User: The target is the response regulator of citrate/malate metabolism from Piscirickettsia, possibly just one domain of it.

Target sequence: MKTIIFIESDKDDAKVFQEVFNQSKTIDCKLLIEDNAEEVFQLLSNGVIEVDLLVLDMSQRKINPHCLLKKIKDDLKEDCPYILVMGESIAELSVESAYREGADCYLIKPEITSRYQEIIYHLENYLVEKKQIPAELNLIDQHKNIA

Starting nanobody, numbered sequentially along the chain: QVQLQESGGGLVQAGGSLRLSCAASERTDGINFMGWFRQGPGKEREFAAAIIVSNDFTYYADSVKGRFTISRDNDKNTVYLQMNSLKPDDTAVYYCAASDILYFSLVVKPSEYDYWGQGTQVTVSS

In silico complex, binder last:
Amino acid sequence: MKTIIFIESDKDDAKVFQEVFNQSKTIDCKLLIEDNAEEVFQLLSNGVIEVDLLVLDMSQRKINPHCLLKKIKDDLKEDCPYILVMGESIAELSVESAYREGADCYLIKPEITSRYQEIIYHLENYLVEKKQIPAELNLIDQHKNIA
Amino acid sequence: QVQLQESGGGLVQAGGSLRLSCAASERTDGINFMGWFRQGPGKEREFAAAIIVSNDFTYYADSVKGRFTISRDNDKNTVYLQMNSLKPDDTAVYYCAASDILYFSLVVKPSEYDYWGQGTQVTVSS
Repeated sequence: MKTIIFIESDKDDAKVFQEVFNQSKTIDCKLLIEDNAEEVFQLLSNGVIEVDLLVLDMSQRKINPHCLLKKIKDDLKEDCPYILVMGESIAELSVESAYREGADCYLIKPEITSRYQEIIYHLENYLVEKKQIPAELNLIDQHKNIA
Repeated sequence: QVQLQESGGGLVQAGGSLRLSCAASERTDGINFMGWFRQGPGKEREFAAAIIVSNDFTYYADSVKGRFTISRDNDKNTVYLQMNSLKPDDTAVYYCAASDILYFSLVVKPSEYDYWGQGTQVTVSS
């Protein structure tokens, strides 16, 4: 059984994501939702919960997670979940900052809720079939793709 | 409207086991979390265990982890608390609770639960 934690401070967006997730029939995954990234860090660091995938929405709050993601990576090491950030900006500086802080994936948060189905599909494929998030969706991969 | 009814409380020797049941009067389609709280003599009501109805994710207070198991019967709108290796400190009134809680960290807070049972007494003798 795989566990996803979705960190979303907007209650309407969190409920929509939960509804779309619950309608998924692809895999047997558990979804936890939290509004506060600092609270999730405490839960993970104290061993209260274990998760396979952490999804952080940064698009609608001016939360400064810079030290937090790095703390999660440093504390958990090999037990660290895959960290996916949803942001609002395609700017290289925003994507690079997320990567430096410990994000494994950076996506632009969809403006319409029907696209949550696509995101959830890729999360499930990553968790069950170990298929990487497609490079055309992951801005970190696009940023690194320079020879 | 959901009504919760606990059963299975009683007197047990230390080291013994009990299984509590909590039956919901209606389907719990609008309920995301069900759980158990307890209130010992002279103490505040405290979290013991919770379960997410849609996926059976379970969460336990440190004081009961490894000894208590929460589960549910998906066909009967019933949640169970299997209590093993009982200690005198487990003596309390046990309350079943349910709500549509969105954020996981809130499941330990009694104020976040909309529906409560009347409680069942568990007494663990030395």

Expert: All structures and binding outcomes here come from computation rather than measurement.

User: What does N55D do in the binder's CDR2?

Expert: It comes out behind the starting design in the prediction. Like the asparagine, D55 rests against target K30, and it also reaches target M1. However, binder L102 and F104 lose their packing on target I33 and L32, respectively, which may outweigh any benefit of an acid near a lysine.

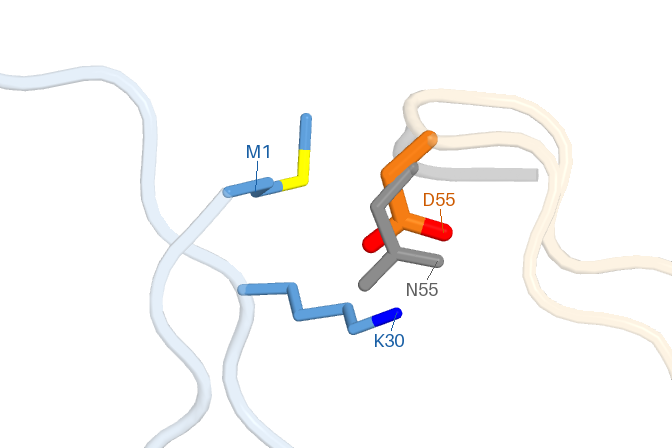
N55D beside target M1 and K30, with the old binder laid onto the new pose, the old side chain gray, the new one orange and target residues blue. Only one of the repeated predictions is pictured each time, with dashes for its possible hydrogen bonds; only those that persist from model to model count as bonds in the text.

User: What about Y103G, in CDR3?

Expert: It is a far poorer predicted binder. Y103 hydrogen-bonds to the backbone of target E8 and packs against K11, I33, E34 and D35. With glycine, the model cannot place the binder reliably, which suggests that the large ring helps anchor the loop.

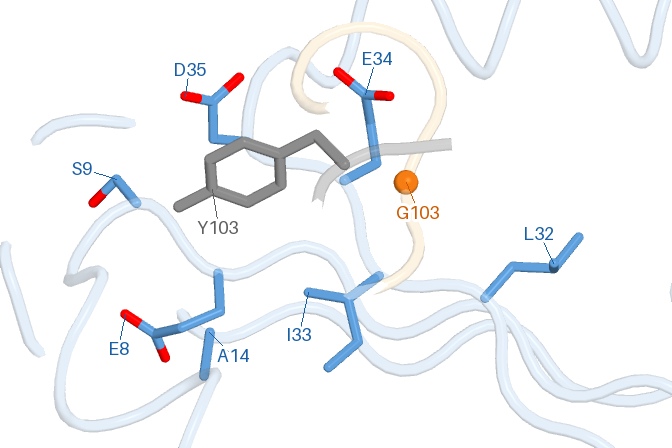
Y103G with target E8, I33, E34 and D35.

User: How does F57L fare in CDR2?

Expert: It is expected to hurt badly. F57 lies against target K30 and L32, on a strand, and the leucine variant has no dependable docked structure. Leucine is also hydrophobic, so the ring's size or flat face probably matters.

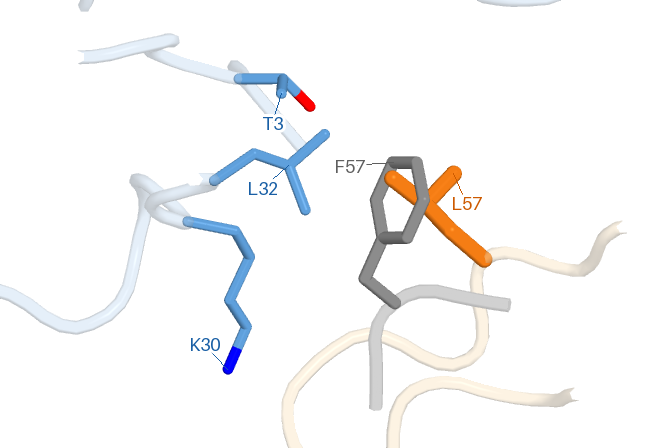
F57L with target T3, K30 and L32.

User: And Y103R?

Expert: The prediction puts it far behind, with no trustworthy binding arrangement. Arginine might seem suited to the target's acidic E8, E34 and D35, but a flexible, charged chain apparently cannot replace the tyrosine's packing and hydrogen bond.

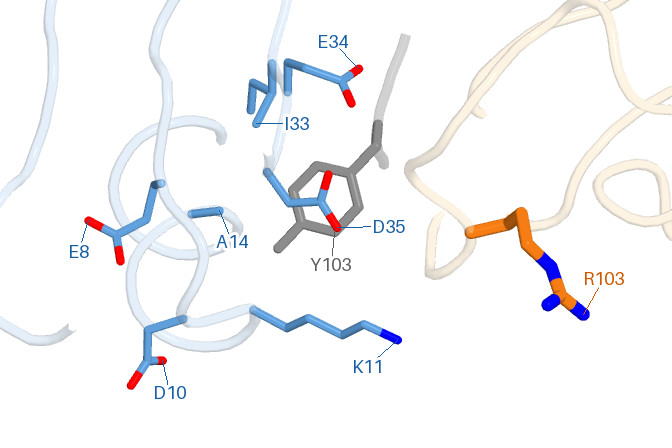
Y103R laid onto the earlier design's pose, near target E8, K11, E34 and D35.

User: What happens with I52K in CDR2?

Expert: It is a better predicted binder and becomes the current lead. I52 only grazes target L31 and L32, whereas K52 hydrogen-bonds to target Q18 and the backbone of L31. Lysine's length and amino tip seem to let it bridge a helix and a strand.

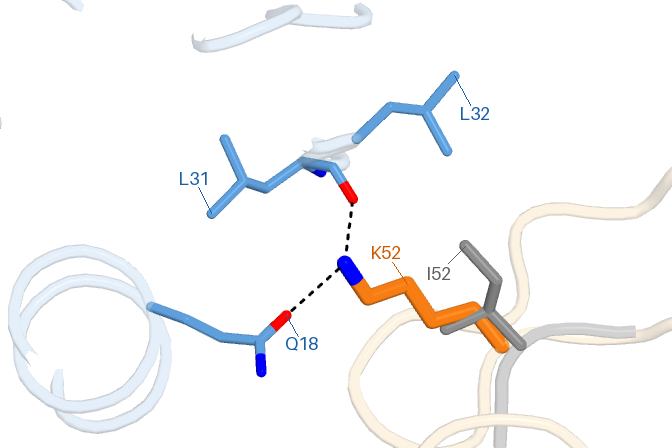
I52K with target Q18, L31 and L32.

User: With K52 in place, what does Y103M do?

Expert: It falls far behind the current lead in the prediction, and its placement on the target is uncertain. Methionine offers hydrophobic bulk but has neither ring nor hydroxyl. Together with glycine and arginine, this suggests that the patch around target I33 to D35 suits tyrosine's particular shape and chemistry.

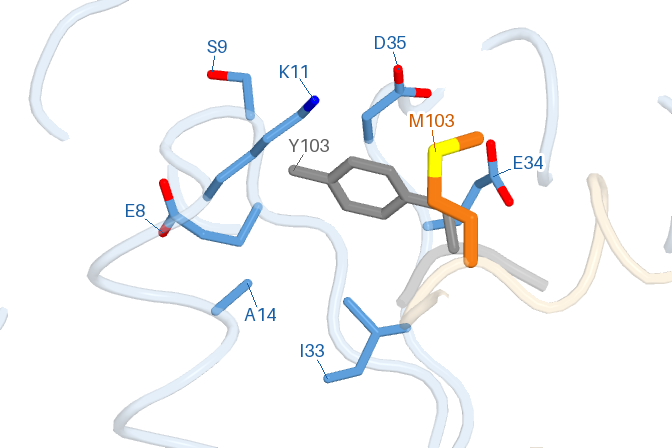
Y103M laid onto the earlier design's pose, near target E8, I33, E34 and D35.

User: What is the outcome for N55Y?

Expert: This mutation is expected to hurt. Tyrosine packs on target K30 just as asparagine does, while binder K52 loses its hydrogen bond to the target's L31 backbone. The extra bulk may disturb the loop without adding anything useful.

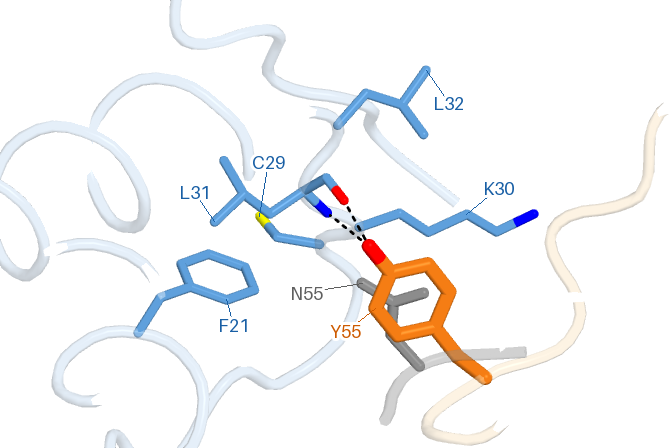
N55Y with target K30, L31 and L32.

User: And S54P, in the same loop?

Expert: It comes out ahead in the prediction, so the current lead is now I52K+S54P. Serine hydrogen-bonds to N22 on a target helix, and proline packs against that residue instead. Proline restricts the backbone, so it may hold CDR2 in a suitable shape, though the contacts alone do not establish this.

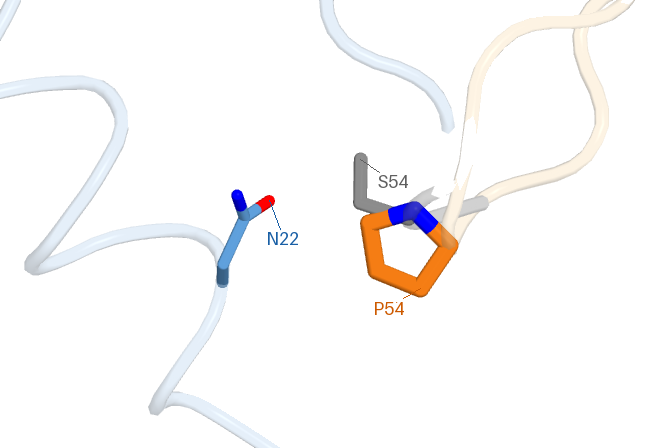
S54P beside target N22.

User: How does Y59F, also in CDR2, compare?

Expert: It is a much poorer predicted binder. Y59 packs on V48 in a target loop, but without the hydroxyl the ring contacts target L32 instead. Binder N55 gains a backbone hydrogen bond to target K30, and F104 gains packing on target I5 and E34, while P54 leaves target N22. The interface seems to shift, but these changes do not readily explain so large a drop.

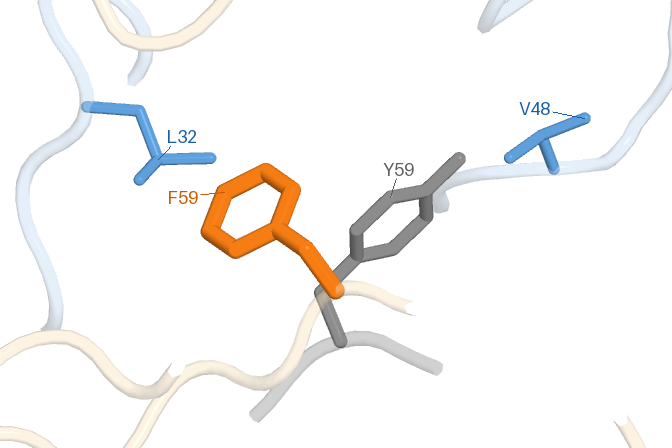
Y59F with target L32 and V48.

User: What does N55D do on the current lead?

Expert: Here it is expected to help, and I52K+S54P+N55D becomes the current lead. D55 keeps the packing on target K30, adds a hydrogen bond from its own backbone to K30, and forms another with the target's L31 backbone. The same mutation is behind in the first round's prediction, so K52, P54 or both may position the loop to make use of it. The rounds do not separate their roles.

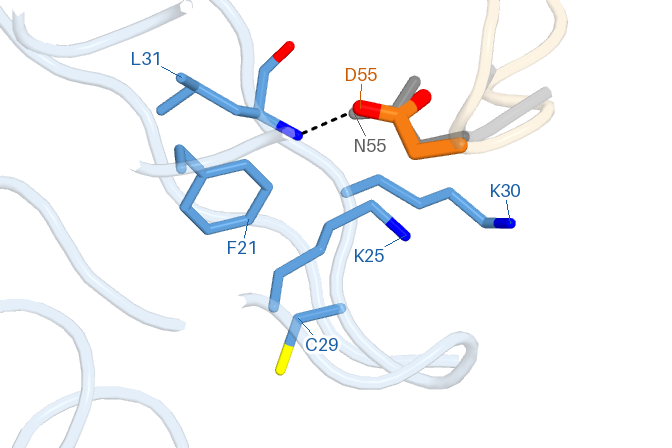
N55D with target C29, K30 and L31.

User: What about D55S?

Expert: The prediction places it behind. Serine keeps both contacts with target K30 but lacks the hydrogen bond to the L31 backbone, perhaps because it is too short. Binder K52 and F57 also stop packing on target L31 and T3, respectively.

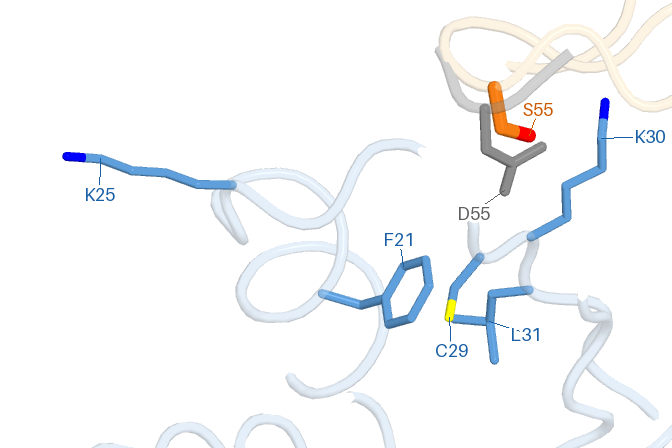
D55S with target C29, K30 and L31.

User: And D56N, next door?

Expert: Predicted binding is about level, so the current lead keeps D56. Either side chain only brushes target K30, suggesting that the charge here matters little. Binder K52 loses its packing on target L31 with no evident cost.

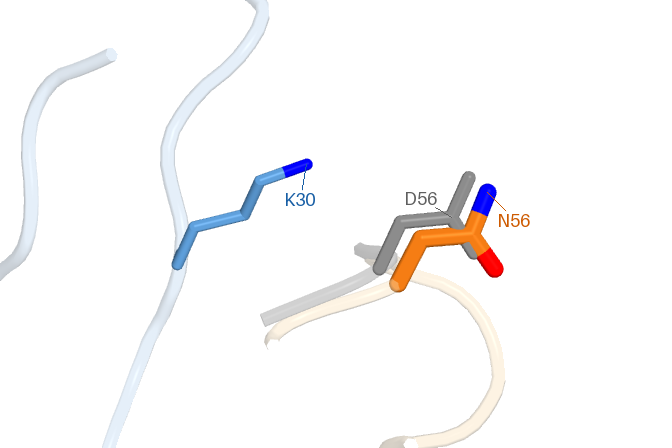
D56N beside target K30.

User: How does K52Y turn out?

Expert: It comes out far behind in the prediction. Tyrosine hydrogen-bonds to target Q18 and N22 but gives up lysine's hydrogen bond and packing with L31. Binder D55 also loses its bond to target L31 and its packing on K30, forming a salt bridge with K25 instead. Binder F57 trades target T3 for M1 and C29. The ring probably pulls CDR2 out of its fit along the strand, and the new contacts do not compensate.

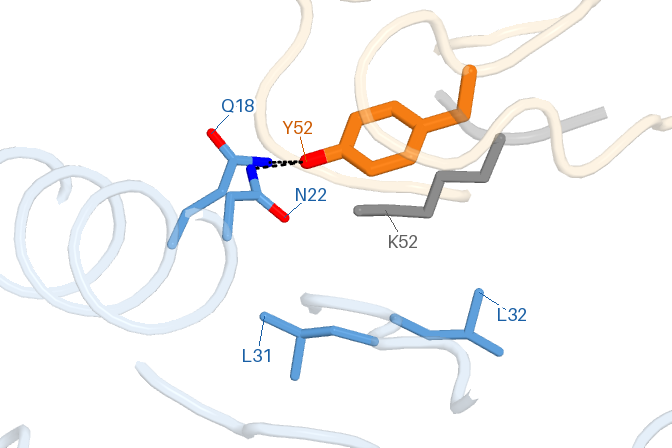
K52Y with target Q18, N22 and L31.

User: What does Y59G do?

Expert: It is a poorer predicted binder. Glycine makes no consistent contact with the target, and binder F104 loses its packing on target L43. Both replacements at position 59 give up target V48, so that contact may help seat the binder. It is unclear why removing the whole side chain costs less than removing only the hydroxyl.

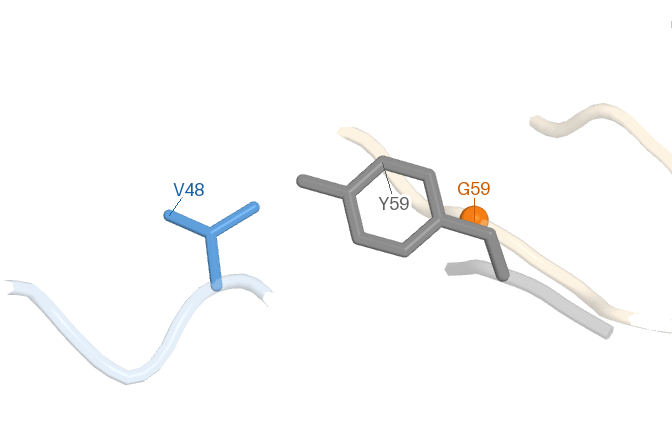
Y59G beside target V48.

User: And L102A, in CDR3?

Expert: It is expected to hurt considerably. L102 fits against target K11, A14 and K15 on a helix and I33 on a strand, while alanine reaches only K11. Binder D100 gains a salt bridge with target K15, and Y103 a hydrogen bond to the target's S9 backbone. However, binder K52 and F104 lose hydrogen bonds to target L31 and E34, and F57 leaves target T3. Leucine's bulk likely fills the space between helix and strand and steadies the wider interface.

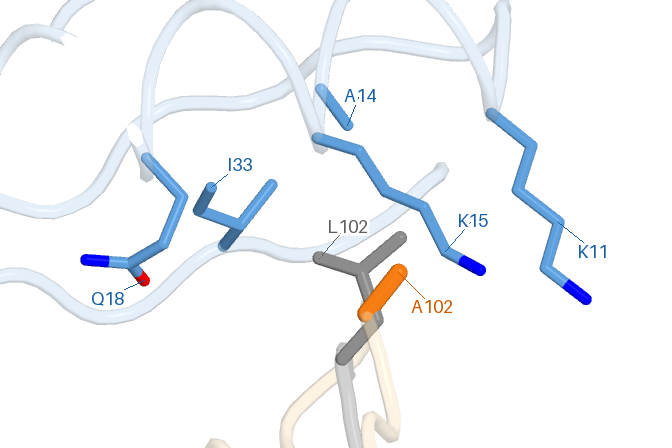
L102A with target K11, A14, K15 and I33.

User: Which design is best overall?

Expert: I52K+S54P+N55D is a far better predicted binder than the start, and its interface is modelled with confidence.

Final sequence: QVQLQESGGGLVQAGGSLRLSCAASERTDGINFMGWFRQGPGKEREFAAAIKVPDDFTYYADSVKGRFTISRDNDKNTVYLQMNSLKPDDTAVYYCAASDILYFSLVVKPSEYDYWGQGTQVTVSS

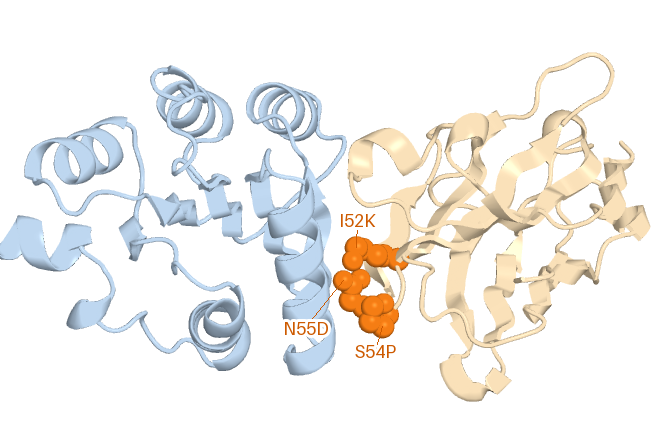
The final complex, with the target pale blue, the binder pale orange and the side chains that differ from the start as orange spheres.

User: What does this target want from a binder?

Expert: The predictions favor covering the target strand from K30 to E34 with both packing and backbone hydrogen bonds.

In the binder's CDR3, they favor a bulky hydrophobic residue like leucine at 102 and tyrosine at 103, which in the final design packs on target I33, E34 and D35. Binder F104 packs on target L32, L43 and I49 and pairs backbones with I33, while S105 hydrogen-bonds to target E34. Neither F104 nor S105 is mutated in any round, so their importance is inferred from contacts alone.

In CDR2, they favor lysine at 52 to link target Q18 and L31, proline at 54 against target N22, and, with those two present, aspartate at 55 to bond with target K30 and L31. They also favor phenylalanine at 57 over target K30 and L32, and tyrosine at 59 against target V48. Position 56 accepts aspartate or asparagine.

The predictions argue against shrinking binder L102 or F57, replacing Y103 with a non-aromatic residue, removing Y59's hydroxyl or ring, and putting tyrosine at 52 or tyrosine or serine at 55. New contacts elsewhere do not appear to make up for disturbing this fit.